Side-chain replacements in a minibinder against a 10 kDa chaperonin

The starting design is a helical minibinder of 80 residues, directed at the 10 kDa chaperonin of Planctomycetota. All structures and binding outcomes here are computed, not measured.

Target sequence: MASSSTNKQGIEIVEPIGTRVLIRKDEDKKITKVGIHLPDKIEIPTLTGRIVAISMQIDRDEDYPIKQYDRILFNPKNGVPVDFEGDNRLFVIPVEDVVAVFRKEE

Starting design: SEEEEEAIYELIIEQLLELLEEAIEEGMSERTIEAIIRFIAEIMEEFPGLGKKYSGQYEKLVALFNAKRAAKKAAKAKKQ

In silico complex, binder last:
Amino acid sequence: MASSSTNKQGIEIVEPIGTRVLIRKDEDKKITKVGIHLPDKIEIPTLTGRIVAISMQIDRDEDYPIKQYDRILFNPKNGVPVDFEGDNRLFVIPVEDVVAVFRKEE
Amino acid sequence: SEEEEEAIYELIIEQLLELLEEAIEEGMSERTIEAIIRFIAEIMEEFPGLGKKYSGQYEKLVALFNAKRAAKKAAKAKKQ
């Protein structure tokens, strides 16, 4: 941590703004369900992850039933990578690209 | 290009079909499963070649989901 800004304790944080969420993508897969091992250099798009943070606007809006740490399915089309403290799985996405929140049936 | 985009969505739809099957097996909520189904359907509509290629797998999984939903509903009705 090379420097701090004016946040509460001088620790930099990533806060999405507008109608965006910060997510952490799940780890990439190398093997499909059908048992075919893909070559190491071919990437399967990662479509699942977890909400790390939500914008103030979304947090205030009861029509968006998403919360921090929800496990999600997302469309990767418009993700913006965030390089924060060496974590290469962080992305900011528009909330409309959250396709589903994984919920067990109760 | 459109050809490159379709190739990417082919990988995506294969992963979505795996996720759909897993969601059904793990007993995810109907809302979750229906959202996955809609996403696959949207890709198949946008890319007719993928629709033609994957419609059989898609329809099989949708039928599986509907059968499990119907069986669950019937089991609840018998407990009344």

The binder's first helix lays I12, Q15, L16 and L19 across target P45, L47, T48 and L73. The following loop, binder residues 27 to 29, hydrogen-bonds to the backbone of target R103 and E105. From the second helix, T32, A35, I36 and F39 meet target L73, N75 and the stretch from V99 to R103. Each trial is compared with the parent sequence, meaning the best design so far.

Trial 1. Replacements Q15L and M28Y give probably looser binding than the parent sequence. The variant has no reliable placement on the target. Binder Q15 hydrogen-bonds to the backbone of target P45, which leucine's side chain cannot do, while tyrosine may be too rigid for M28's place against target F102, R103 and K104. Either could be responsible.

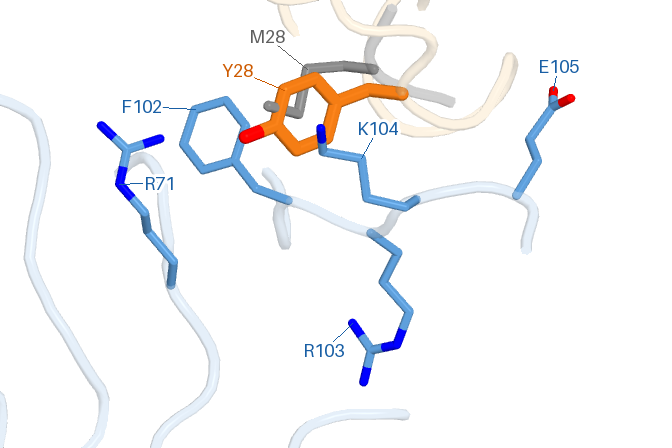
M28Y near target F102, R103 and K104, with the old side chain gray, the new one orange and target residues blue. These views use one predicted model apiece and draw its polar contacts as dashes; the description keeps to bonds found in a majority of the models.

Trial 2. The binder receives E18N, F39L and K72R, and predicted binding declines sharply. No dependable complex emerges. In the parent, E18 grazes target K33, F39 rests on target N75 and V99, and K72 forms a salt bridge with target E105. Losing the broad aromatic ring is a plausible cause, but is not tested alone.

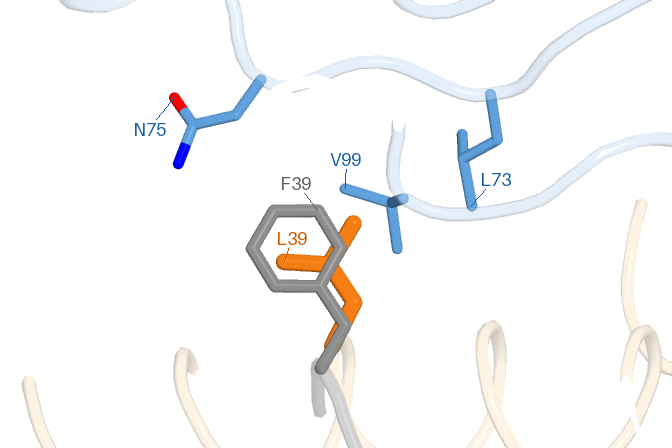
F39L beside target L73, N75 and V99.

Trial 3. With M28H, the binder likely ranks far below the parent sequence. Its position on the target becomes uncertain. Methionine's flexible, nonpolar chain lies along target F102, R103 and K104, and a compact polar ring presumably covers that surface less well.

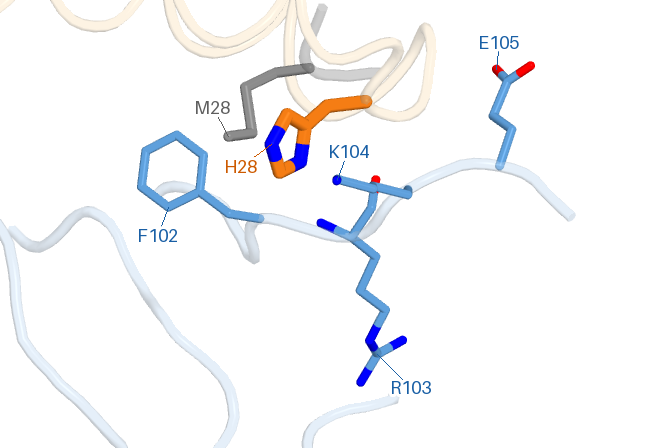
M28H with target F102 through E105.

Trial 4. The T32V variant is predicted to underperform the parent sequence by a wide margin. No convincing binding geometry is found. Binder T32 hydrogen-bonds to the backbone of target V101 and R103 and touches F102. Valine has nearly the same shape but no hydroxyl, which suggests that the hydroxyl anchors this helix.

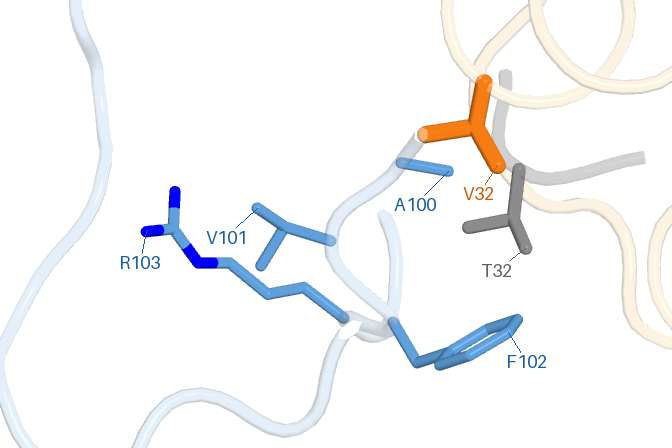
T32V next to target V101, F102 and R103.

Trial 5. Replacement A7L outperforms the parent sequence in predicted binding. Alanine makes no lasting contact here on the first helix, whereas leucine reaches target I42. Binder A35 also gains contact with target V99. The added hydrophobic packing probably explains the gain, and A7L is carried forward.

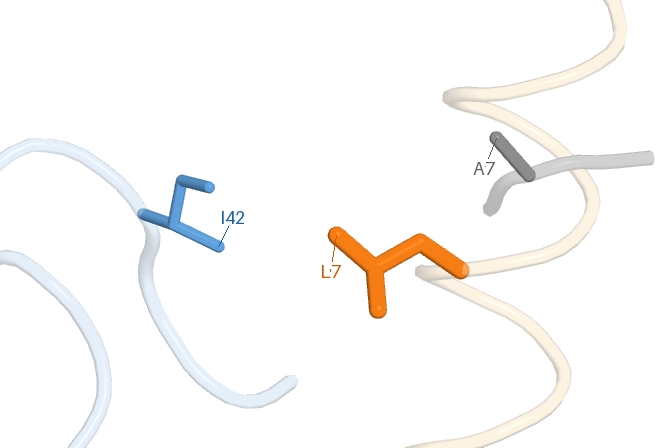
A7L and target I42.

Trial 6. L19Y gives probably much looser binding than the parent sequence. Leucine sits on target T48, and tyrosine spreads onto L47 and L73 as well. However, binder E26 and M28 lose contacts with target K104, and binder S29 stops packing against target R103. The larger ring may gain its contacts by displacing the binder's loop.

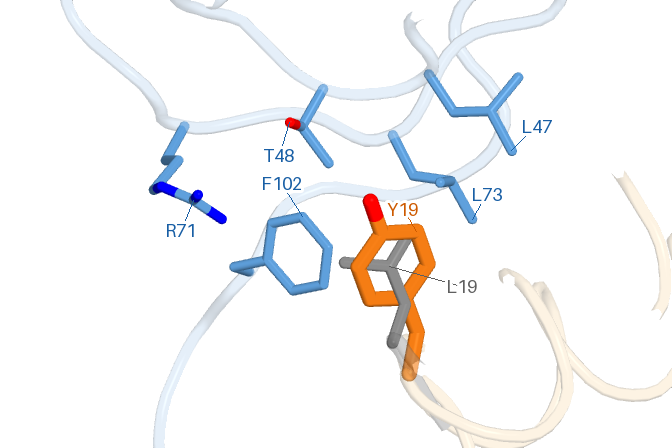
L19Y among target L47, T48 and L73.

Trial 7. The binder receives K76R, with essentially no change in predicted binding. Neither side chain holds a contact with the target from this third-helix position, and both are positively charged. K76 stays.

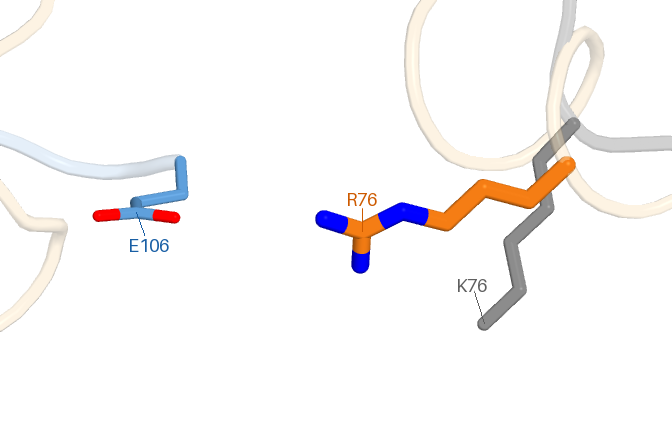
K76R shown with target E106.

Trial 8. With I12L, Q15M and E21W, the binder likely ranks far below the parent sequence. It finds no well-defined placement. Binder I12 and Q15 both meet target P45 and L47, while E21 has no regular partner. Methionine gives up Q15's hydrogen bond, but the other replacements may contribute.

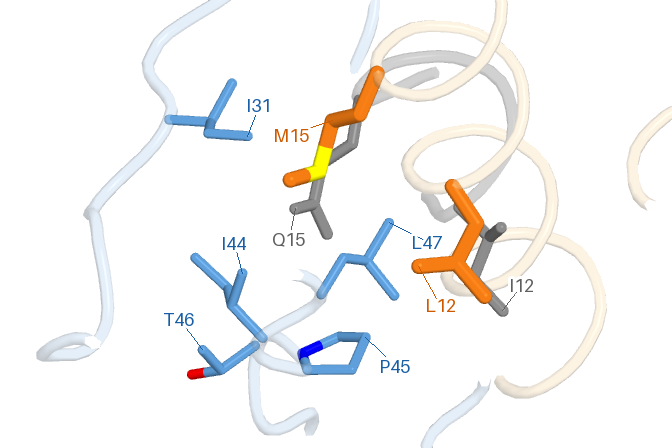
Q15M and I12L near target P45 and L47.

Trial 9. The I8M, E18W and A35V variant is expected to underperform the parent sequence badly. The modelled complex is unreliable. In the parent, I8 only brushes target P45, E18 makes no lasting contact, and A35 lies against target V99 and A100. Branched valine could crowd that spot, though its effect is not isolated.

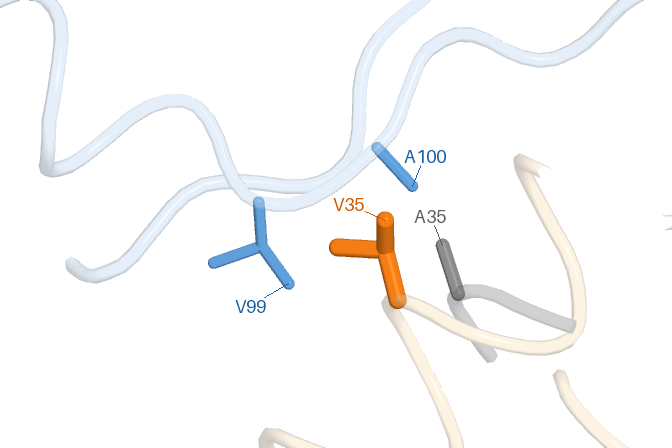
A35V facing target V99 and A100.

Trial 10. The pair E21Q and A35M underperforms the parent sequence in the prediction. Binder position 21 remains without a steady partner. Methionine meets the same target V99 and A100 as alanine, while binder E26 loses its backbone hydrogen bond to target K104. The extra bulk may shift the second helix.

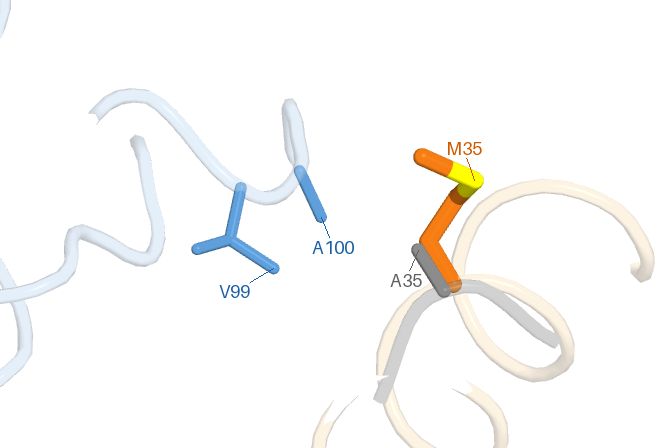
A35M against target V99 and A100.

Trial 11. M28H, now alongside L7, gives probably looser binding than the parent sequence. This time a complex can be read: histidine touches target F102 and R103 and hydrogen-bonds to the R103 backbone, but misses K104. Binder L11 gains target I36. Meanwhile, binder T32 loses its hydrogen bond to R103, S29 its packing there, and E26 its bond to K104. The new bond apparently does not repay the disturbance around it.

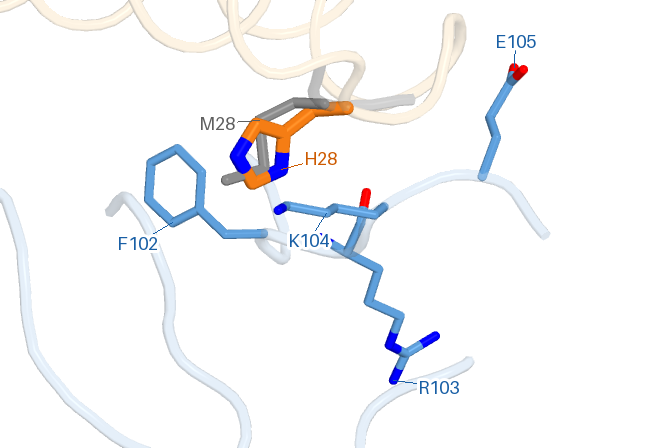
M28H beside target F102, R103 and K104.

Trial 12. The binder receives Q15H, E26I and F39Y, and predicted binding falls steeply. No trustworthy placement remains. The replacements alter residues that hydrogen-bond to target P45 and K104 and the ring resting on target N75 and V99, so the cause cannot be singled out.

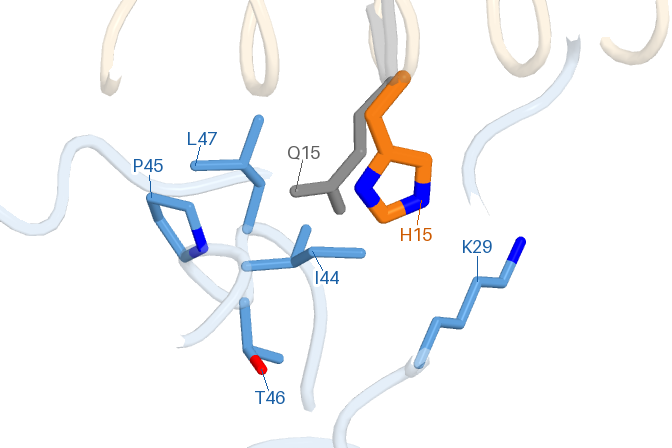
Q15H near target P45 and L47, with the variant superimposed on the parent's pose.

Trial 13. With I8V and E21P, the binder likely ranks far below the parent sequence. Its placement is unresolved. Binder I8 scarcely meets target P45 and E21 has no steady partner, so contacts explain little. Proline lacks the backbone NH that a helix needs and may distort the first helix.

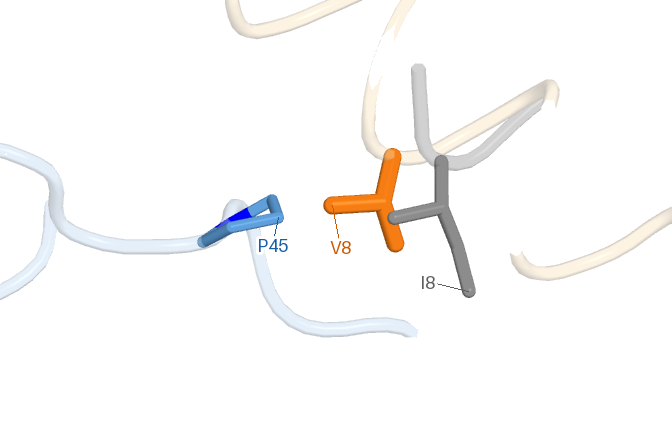
I8V and target P45, with the variant overlaid on the parent's pose.

Trial 14. The I8Y, G27N and S29T variant is predicted to outperform the parent sequence. Tyrosine turns a glancing touch on target P45 into real packing, as aromatic rings often do with proline. Binder N27 and T29 keep the backbone bonds to target E105 and R103, and T29 adds packing on E105. Binder E30 no longer sits close to the like-charged E105, and binder E14 gains target I36, although E26's bond to target K104 is lost. All three replacements are carried forward, their separate shares unknown.

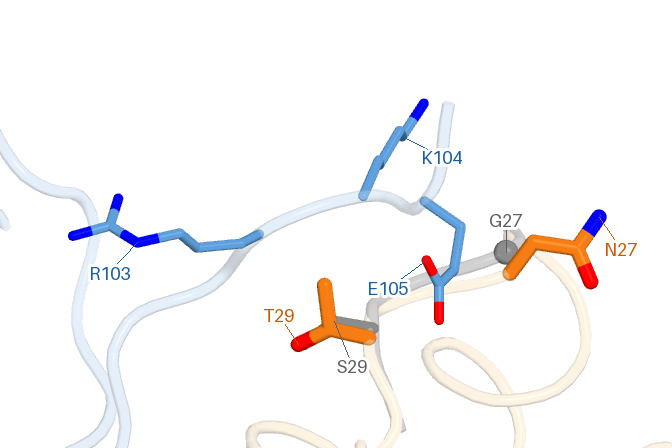
S29T and G27N along target R103, K104 and E105.

Trial 15. The pair E10Q and L16M greatly underperforms the parent sequence in predicted binding. Binder position 10 loses a faint touch on target I36, and binder E14 loses its contact there too. Methionine keeps leucine's partners, target L47 and L73. These small changes do not account for so large a drop.

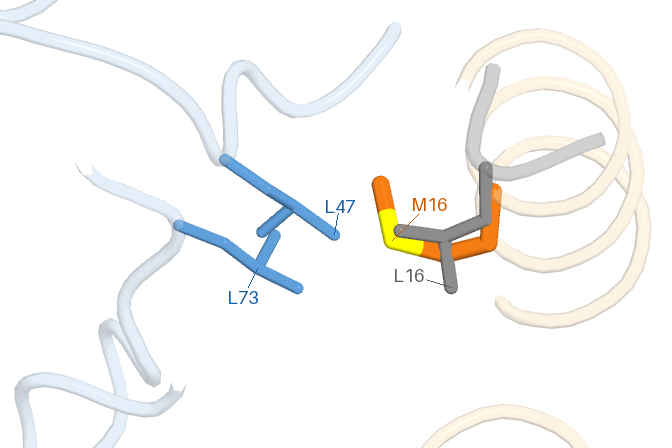
L16M with target L47 and L73.

Trial 16. T29R and A35F give probably much looser binding than the parent sequence. The binder has no credible position on the target. Arginine brings positive charge to a site touching target R103, and phenylalanine puts a large ring where alanine meets target V99 and A100. Repulsion, crowding or both could be at work.

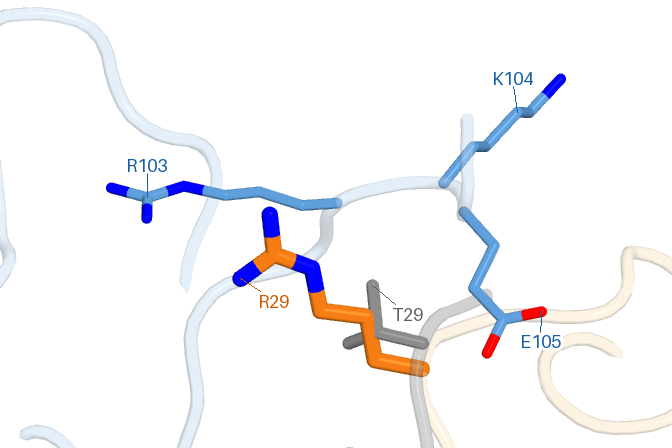
T29R by target R103, K104 and E105.

Trial 17. The binder receives E4L, R31F and F39Y, and predicted binding declines. Binder position 4 trades a salt bridge with target K41 and packing on I42 for contact with P39. Position 31 loses a light touch on target P65, and Y39 keeps target V99 but not N75. Binder E14 and A35 also lose target I36 and V99, respectively. The lost charge pair and thinner packing may both matter.

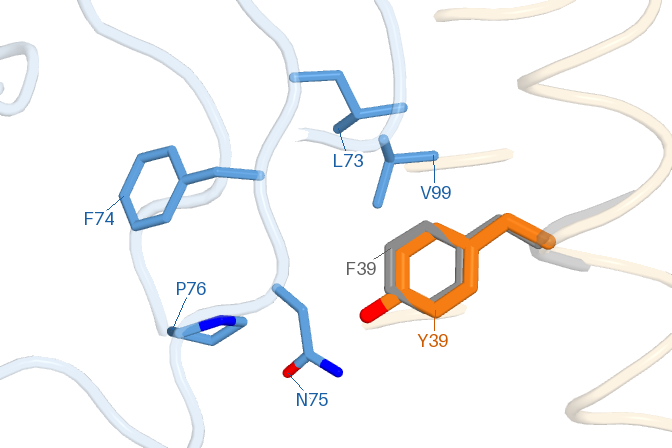
F39Y near target L73, N75 and V99.

Trial 18. With I12M and A35G, the binder likely ranks above the parent sequence. Methionine retains target P45 and L47, while glycine only skims target V99 and A100. Binder F39 now reaches target L73, although binder L11 and E14 lose target I44 and I36, respectively. Removing the methyl group may let the second helix settle closer, but methionine could equally be responsible. Both replacements are kept.

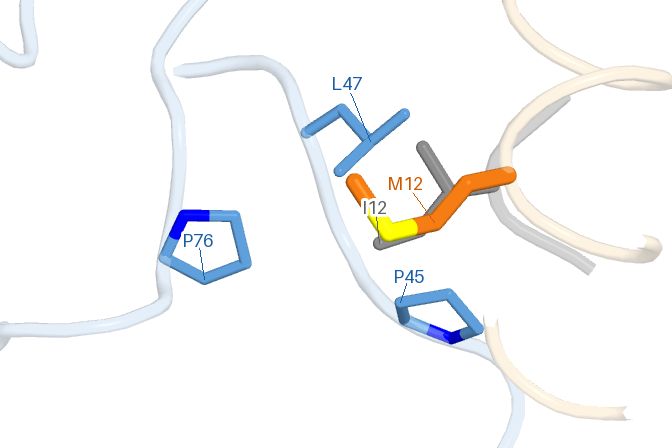
I12M against target P45 and L47.

The best design combines A7L, I8Y, I12M, G27N, S29T and A35G. It has a confidently modelled interface and is predicted to bind far better than the starting design.

Final design: SEEEEELYYELMIEQLLELLEEAIEENMTERTIEGIIRFIAEIMEEFPGLGKKYSGQYEKLVALFNAKRAAKKAAKAKKQ

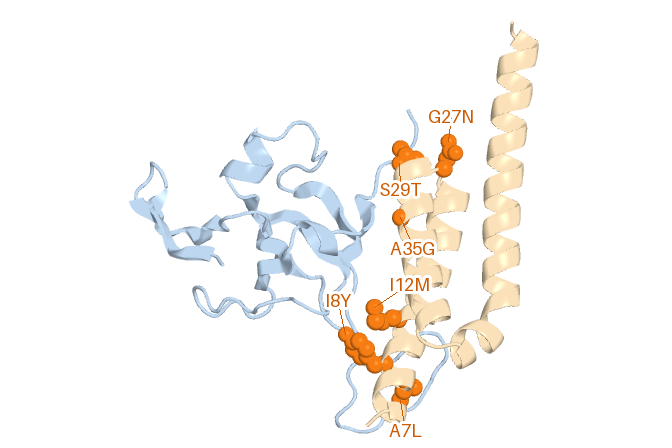
The final complex, with the target pale blue, the binder pale orange and side chains that differ from the start as orange spheres.

For this target, the predictions favor a largely hydrophobic first helix. Binder L7 covers target I42, while Y8, L11, M12 and L16 lie across target L38, P45, L47 and L73. Position 19 suits leucine better than tyrosine. Binder E4 supplies a salt bridge to target K41 and Q15 a hydrogen bond to the P45 backbone; both seem worth keeping, though neither is tested alone.

Along target V101 to E105, the predictions favor backbone hydrogen bonds from binder positions 27 and 29, flexible nonpolar methionine at 28, and threonine's hydroxyl at 32. Further along the second helix, they favor I36 and F39 against target L73 and a very small residue at 35, where every enlargement belongs to a poorer variant. The clearest things to avoid are histidine at 28, valine at 32 and tyrosine at 19. Bulk at 35 and proline within the first helix are also suspect, on evidence from combined replacements.